Shaping a nanobody against a phosphotyrosine protein phosphatase I domain

A surface that mixes carboxylates with an arginine and scattered nonpolar side chains poses a double problem: a binder must compensate the charges it takes out of water while fitting closely over the patches between them. Here that surface belongs to a phosphotyrosine protein phosphatase I domain-containing protein, and the binder is a nanobody. All structures and effects on binding are computed, not measured.

Target sequence: MKNVLFVCSQNRLRSPTAEQVFATYPNIEVASAGTNNDAETPLDAELVRWADIIFVMEKAHRGKLQRRFKSDLRARLICLDIPDEYDYMDPRLIEILKTKVPRFLPAAS

Starting nanobody: QLQLVESGGGLVQAGGSMRLSCAASRNIEYNSMGWHRQAPGKQRELVAKIRNRLPIYADSVKGRFTISRDNTKNTVYLQMNSLKVEDTAVYYCAAFDFGEYKDYWGQGTQVTVSS

Here is the predicted structure of the unmutated complex.
């Protein structure tokens, strides 16, 4: 069982879509958060410590996470390079996520 | 149109416990649900949020408050333990609907913690 955290800026479009897409994926627990203080779920130290794998959507998100949470960061940190161009559950975004994410997830055992 | 109705507020002694409920008028399984509070003369602040199984809490309530939901009853709860006078506020249930990209608010319920 691995704890997987998806991170974007506002936690209203890209990261909630990712959380929904992988909600039933085997052997993982999923959550999402945003780097901005006014995000739907603002990223905090507890979420960072909870995670085994953190997917960020952009390089800037990785930089913010590393600067703010350096001492809490134990997770594998992966940047998906997904720009802020998609509405919640956009089929194009879903396809990108299904292409990029699974190779980093644990195999079904 | 989502309607949210809070209940369970009232007067409680410091150190005591209280449970708030928020009944939703429709299925809330995929909504981000939360509790906010506003003390007299202060801005409304986040208390707790839950979208899936991972709750998020304000630092001031961590270890004392627990948010939960029962999707079969379309209801969200806030269990408040070890209450302090500083917890006195109007508590609001809130929802964010990702599909509509819209926030919804309840009417609020008063919680008063006496010393």
């Amino acid at each position: 069982m691995k704890n997987v955290l998806f991170v974007c800026s506002q936690n209203r479009l890209r990261s909630p879509t990712a959380e929904q897409v992988f909600a039933t994926y085997p052997n993982i627990e999923v959550a999402s958060a945003g780097t901005n203080n006014d995000a739907e779920t603002p990223l905090d130290a507890e979420l960072v410590r909870w995670a085994d794998i953190i997917f960020v959507m952009e390089k800037a998100h990785r930089g913010k996470l590393q600067r703010r949470f350096k001492s809490d960061l134990r997770a594998r940190l992966i940047c998906l390079d997904i720009p802020d161009e998609y509405d919640y559950m956009d089929p194009r975004l879903i396809e990108i996520l299904k292409t990029k994410v699974p190779r980093f997830l644990p195999a079904a055992s | 149109q989502l309607q949210l109705v809070e209940s369970g507020g009232g007067l409680v002694q410091a150190g005591g416990s209280m449970r708030l409920s928020c009944a939703a008028s429709r299925n809330i399984e995929y909504n981000s649900m939360g509790w906010h509070r506003q003390a007299p003369g202060k801005q409304r602040e986040l208390v707790a949020k839950i979208r899936n199984r991972l709750p998020i809490y304000a630092d001031s309530v961590k270890g004392r408050f627990t948010i939960s939901r029962d999707n079969t009853k379309n209801t969200v709860y806030l269990q408040m333990n070890s209450l302090k006078v500083e917890d006195t506020a109007v508590y609001y249930c809130a929802a964010f609907d990702f599909g509509e990209y819209k926030d919804y608010w309840g009417q609020g319920t008063q919680v008063t913690v006496s010393s």

Numbering runs sequentially along each chain and follows no antibody scheme. Substituted residues always belong to the binder, and their contact partners to the target. Each design is made from, and compared with, the incumbent, the best design so far.

1. Phe98 to Leu replaces a CDR3 ring that rests against target Arg12, Pro16, Glu40 and Tyr88. Predicted affinity is lower, and no reliable pose emerges. Leucine is hydrophobic too, but probably lacks the broad face needed to span these residues.

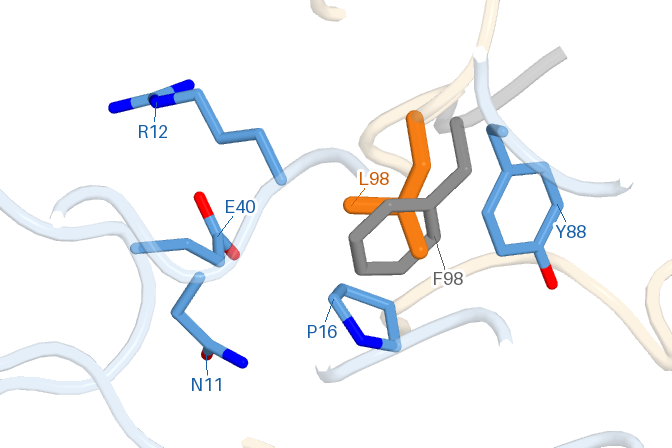
Phe98 to Leu, with the old side chain gray, the new one orange, and target residues including Arg12, Pro16 and Tyr88 blue. Only one of the repeated predictions is pictured each time, with dashes for its possible hydrogen bonds; only those that persist from model to model count as bonds in the text.

2. Asn52 to His and Leu54 to Thr alter CDR2, where the asparagine hydrogen-bonds to target Glu19 and the leucine lies against Ala31 and Trp50. The pair underperforms in silico. Its placement is uncertain, so a disturbed hydrogen bond and reduced nonpolar contact both remain possible causes.

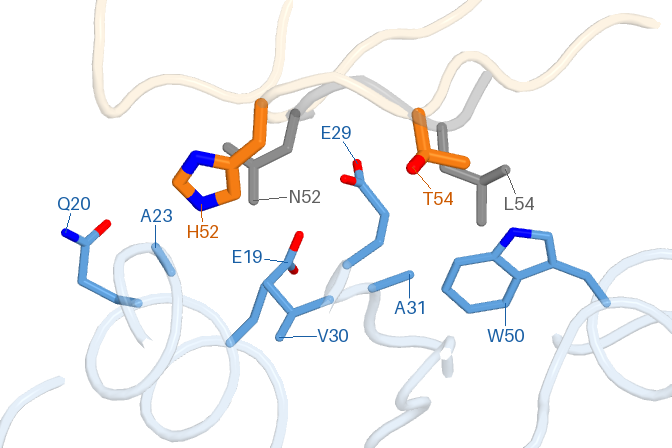
Asn52 to His and Leu54 to Thr, near target Glu19, Ala31 and Trp50.

3. Arg51 to Lys comes with Ile56 to Arg. Arg51 forms a salt bridge with target Glu19 and hydrogen bonds to Tyr88 and the Pro16 backbone; Ile56 touches Thr41 and Leu47. The predicted effect is positive, and both substitutions enter the incumbent. Lys51 keeps the salt bridge and hydrogen-bonds to the side chain and backbone of target Ser32, while Arg56 retains Thr41 and pairs with Asp44. Either set of new polar contacts could explain the gain.

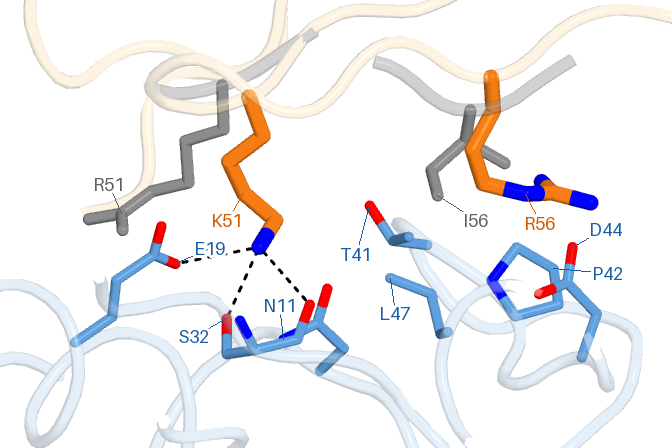
Arg51 to Lys and Ile56 to Arg, among target Glu19, Ser32, Thr41 and Asp44.

4. Lys51 to Arg reverts the residue bonded to target Glu19 and Ser32, while Phe98 to Asp replaces the ring over Arg12, Pro16, Glu40 and Tyr88. Predicted affinity is much lower, with no dependable pose. A carboxylate near Glu40 is plausibly a poor exchange for aromatic packing, though the reversion may contribute.

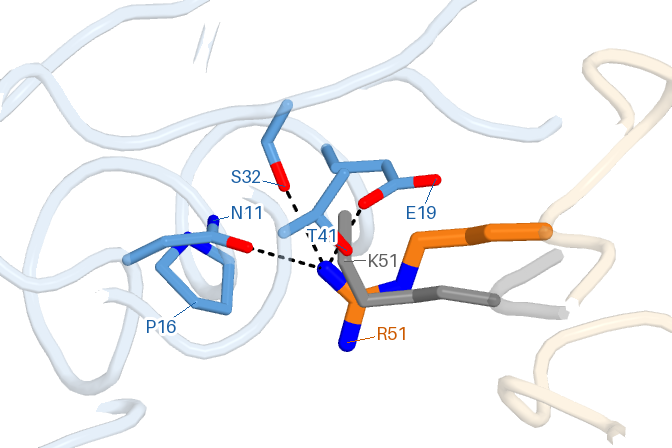
Lys51 to Arg, beside target Pro16, Glu19 and Ser32.

5. Arg53 to Gly removes the partner of target Glu29, and Tyr101 to Ile replaces a ring lying on Arg12 and Leu13. The predicted effect is strongly negative. The complex cannot be modelled confidently, and the likely costs, a lost salt bridge and poorer packing, cannot be separated.

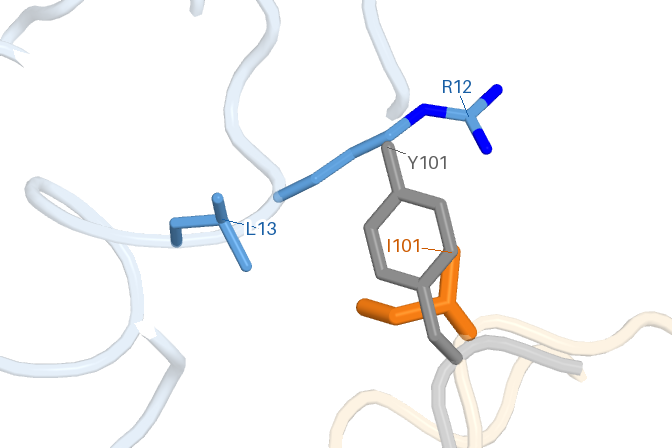
Tyr101 to Ile, with target Arg12 and Leu13.

6. Phe96 to Asp changes only the ring that meets target Arg12 and Glu40. This design underperforms badly in silico and yields no trustworthy pose. Aspartate could in principle pair with Arg12, but lost packing and repulsion from Glu40 probably outweigh that attraction.

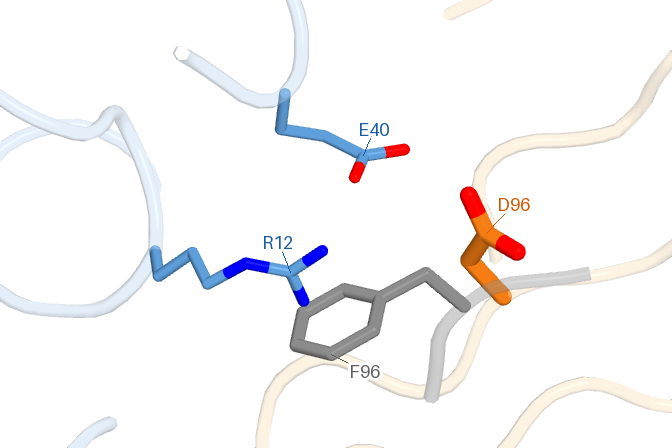
Phe96 to Asp, with target Arg12 and Glu40.

7. Arg56 to Ile reverts the residue touching target Thr41 and Asp44, and Phe96 to Glu replaces the ring against Arg12 and Glu40. Predicted affinity falls sharply, leaving the binding geometry unresolved. A longer acid seems no remedy at position 96, although the Asp44 salt bridge is also sacrificed.

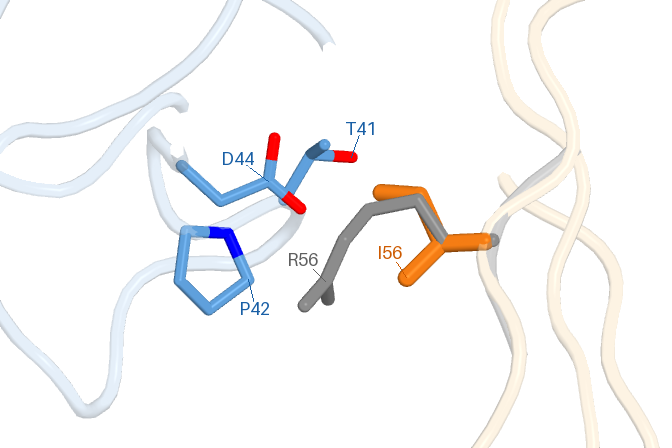
Arg56 to Ile, overlaid on the incumbent's pose near target Thr41, Pro42 and Asp44.

8. Leu54 to Thr is combined with Phe98 to Leu. In the incumbent, Leu54 contacts target Leu47, and Phe98 covers Arg12, Pro16, Glu40 and Tyr88. The predicted effect is large and negative. No reliable structure results, but shrinking nonpolar side chains in two loops may loosen both at once.

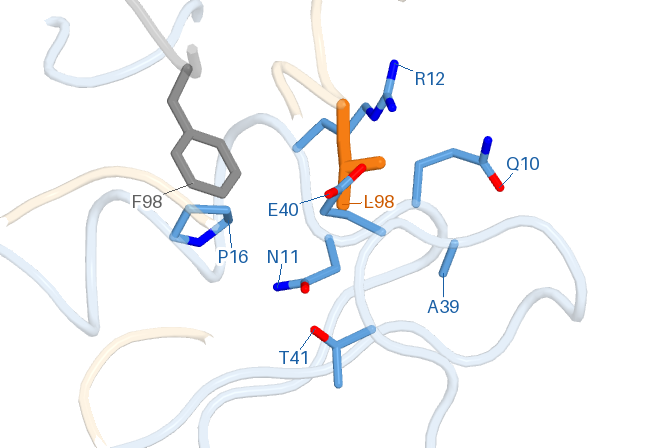
Phe98 to Leu, overlaid on the incumbent's pose near target Arg12, Pro16 and Glu40.

9. Tyr30 to Leu alters a CDR1 residue that only grazes target Gln20. Predicted affinity is essentially unchanged, and the incumbent keeps its tyrosine. Leucine brushes Gln20 just as lightly, suggesting that little depends on this ring.

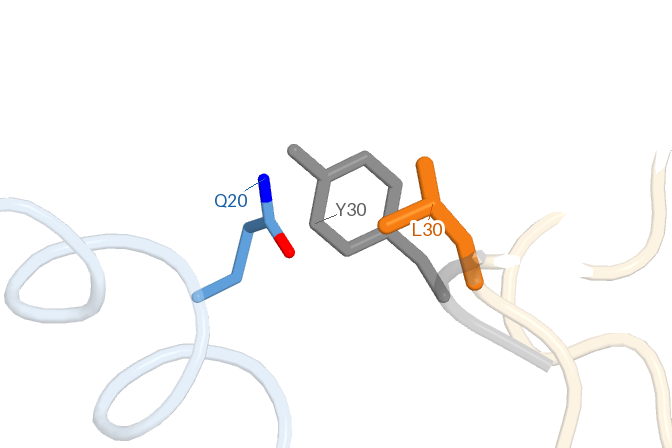
Tyr30 to Leu, beside target Gln20.

10. Asn31 to Met changes a residue with no stable target contact, and Gly99 to Gln one that scarcely reaches target Tyr88. The design outperforms the incumbent in silico, and both substitutions are carried forward. Gln99 now lies against Tyr88, binder Asn52 gains packing with Glu19, and Met31 still has no steady partner. Covering the tyrosine ring is a plausible benefit, but an indirect contribution from Met31 cannot be excluded.

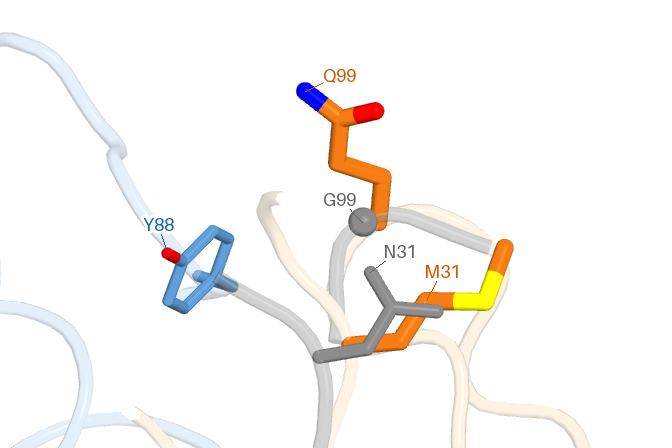
Gly99 to Gln and Asn31 to Met, with target Tyr88.

11. Arg56 to Leu accompanies Gln99 to Ala. Arg56 at this stage touches target Thr41 and Leu47 and pairs with Asp44 and Glu46, while Gln99 rests on Tyr88. Predicted affinity is lower. Leu56 merely skims Pro42 and Asp44, and Ala99 hardly meets Tyr88, so both side chains appear to lack reach.

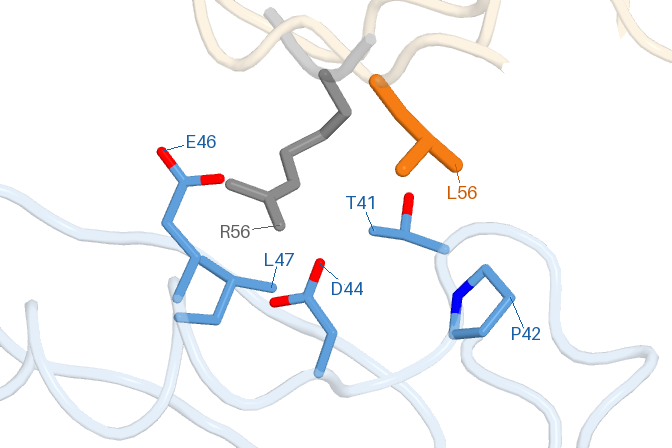
Arg56 to Leu, among target Thr41, Pro42, Asp44 and Glu46.

12. Asn52 to Lys replaces a hydrogen-bond partner of target Glu19, and Phe98 to Leu removes the ring on Arg12, Pro16, Glu40 and Tyr88. In silico the combination underperforms severely, without a credible pose. An extra positive charge near Glu19 apparently fails to offset losing the ring, and may itself fit poorly.

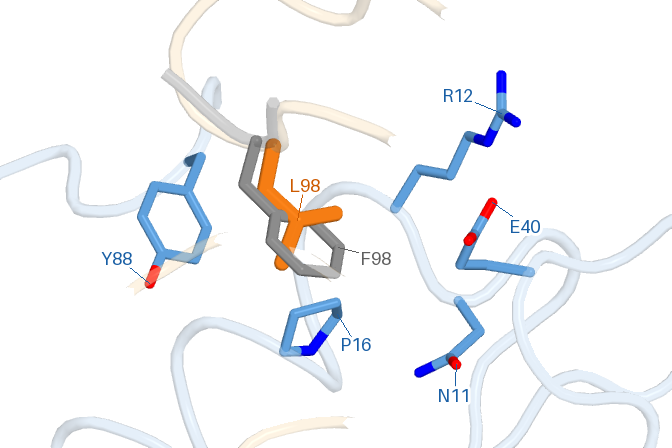
Phe98 to Leu, superimposed on the incumbent's pose by target Arg12, Pro16 and Tyr88.

13. Gln99 to Asp exchanges the amide side chain lying on target Tyr88 for an acid. The predicted effect is negative. Asp99 makes only glancing contact with Tyr88, and binder Asn52 loses its packing with Glu19. Glutamine's length probably matters, although added negative charge may also be unwelcome on this acidic surface.

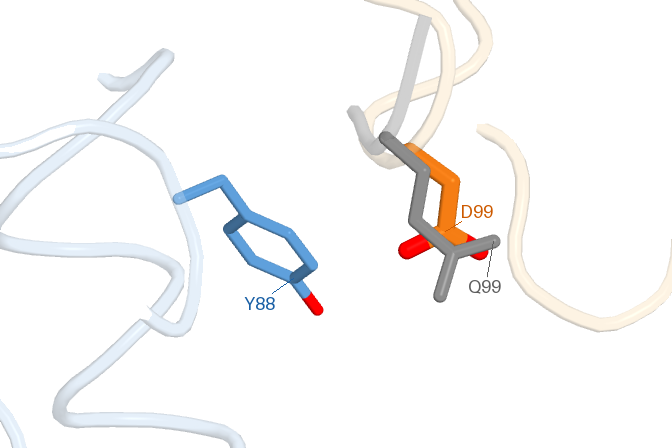
Gln99 to Asp, beside target Tyr88.

14. Arg56 to Gly deletes the side chain engaging target Thr41, Leu47, Asp44 and Glu46. Predicted affinity is far lower. Glycine holds no steady contact; binder Lys62 also loses its salt bridge to Glu46, and binder Tyr30 its contact with Gln20. A substantial side chain here may therefore steady the wider interface.

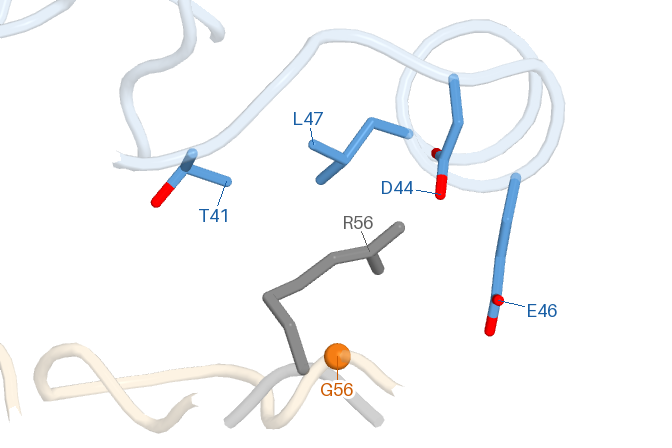
Arg56 to Gly, with target Thr41, Asp44, Glu46 and Leu47.

15. Lys51 to Asn changes the partner of target Glu19 and Ser32, while Asp103 to Trp replaces an acid paired with Arg12 but close to the like-charged Glu40. A strongly negative effect is predicted, and no pose is convincing. Giving up salt bridges at both positions probably costs more than any relief of repulsion repays.

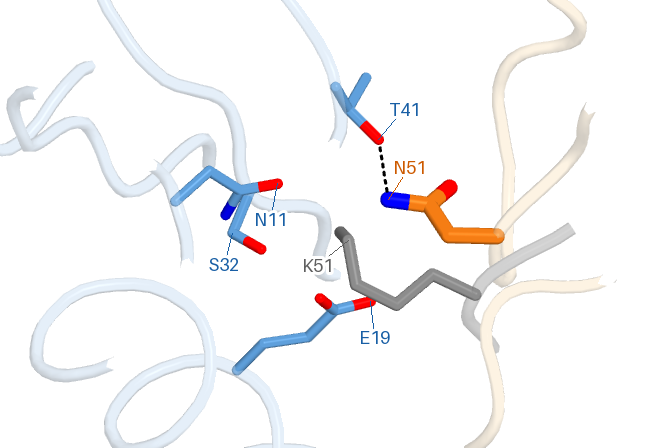
Lys51 to Asn, near target Glu19 and Ser32.

16. Phe96 to Gly and Asp103 to Tyr alter the ring on target Arg12 and Glu40 and the acid paired with Arg12. The design underperforms by a wide margin in silico. Its contacts are uncertain, but Arg12 presumably loses both a packing surface and a countercharge.

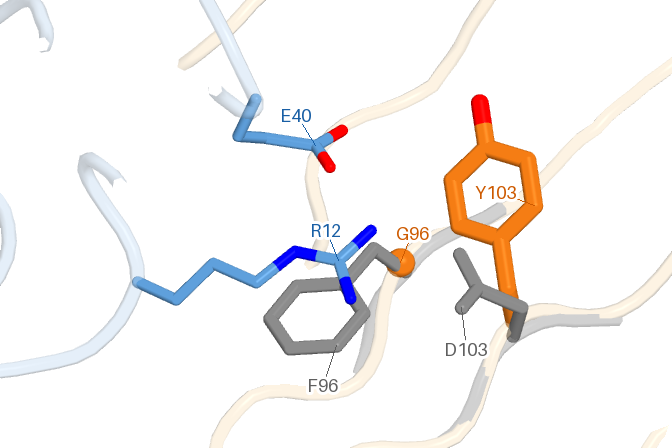
Asp103 to Tyr and Phe96 to Gly, overlaid on the incumbent's pose at target Arg12 and Glu40.

17. Arg56 to Trp puts an indole in place of the cation that touches target Thr41 and Leu47 and pairs with Asp44 and Glu46. Predicted affinity is higher, making this the incumbent. Trp56 lies on Thr41 and Pro42 and hydrogen-bonds to Asp44 and the Pro42 backbone. Binder Leu46 gains contact with Pro42, and binder Lys62 a salt bridge to Asp44, while binder Tyr30, Asn52 and Phe98 lose packing with Gln20, Glu19 and Glu40, respectively. The position seems to reward bulk combined with a hydrogen-bond donor, with charge being optional.

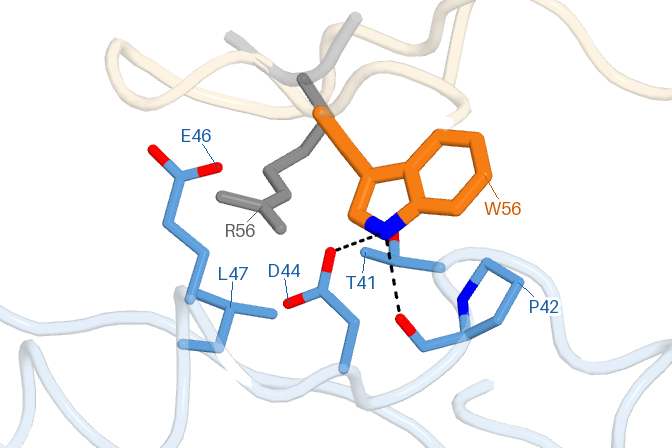
Arg56 to Trp, among target Thr41, Pro42 and Asp44.

18. Trp56 to Leu and Phe96 to Val replace the rings contacting target Thr41, Pro42 and Asp44, and Arg12 and Glu40, respectively. Predicted affinity drops steeply, and the binder cannot be placed reliably. Smaller aliphatic groups probably cover these patches poorly, though their individual costs are unknown.

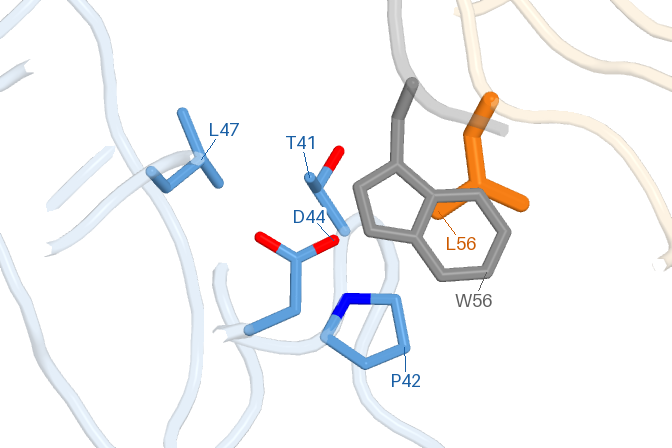
Trp56 to Leu, near target Thr41, Pro42, Asp44 and Leu47.

The best overall is design 17, which far outperforms the starting nanobody in silico. It carries Asn31 to Met, Arg51 to Lys, Ile56 to Trp and Gly99 to Gln.

Final nanobody: QLQLVESGGGLVQAGGSMRLSCAASRNIEYMSMGWHRQAPGKQRELVAKIKNRLPWYADSVKGRFTISRDNTKNTVYLQMNSLKVEDTAVYYCAAFDFQEYKDYWGQGTQVTVSS

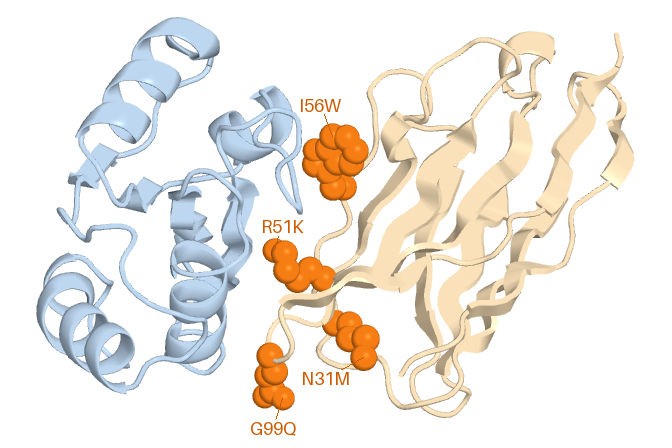
The final complex, with the target pale blue, the binder pale orange, and side chains that differ from the start as orange spheres.

Against this target, the predictions favor aromatic side chains in CDR3 around target Arg12, most clearly binder Phe96 and Phe98, and a long, neutral residue such as Gln99 reaching target Tyr88. At binder position 56 they favor a large side chain that both covers target Thr41 and bonds to Asp44, with tryptophan ahead of arginine.

Complementary charges surround this packing in the model: binder Lys49, Lys51 and Arg53 meet target Glu40, Glu19 and Glu29, binder Lys62 meets Asp44 and Glu46, and binder Asp103 meets Arg12. These look worth keeping, along with the binder's hydrogen-bonding Asn52, nonpolar Leu54 and aromatic Tyr101, although none is tested alone. Binder position 30 tolerates leucine. The predictions disfavor acids at binder positions 96, 98 and 99, smaller replacements for the interface rings, and glycine or leucine at position 56.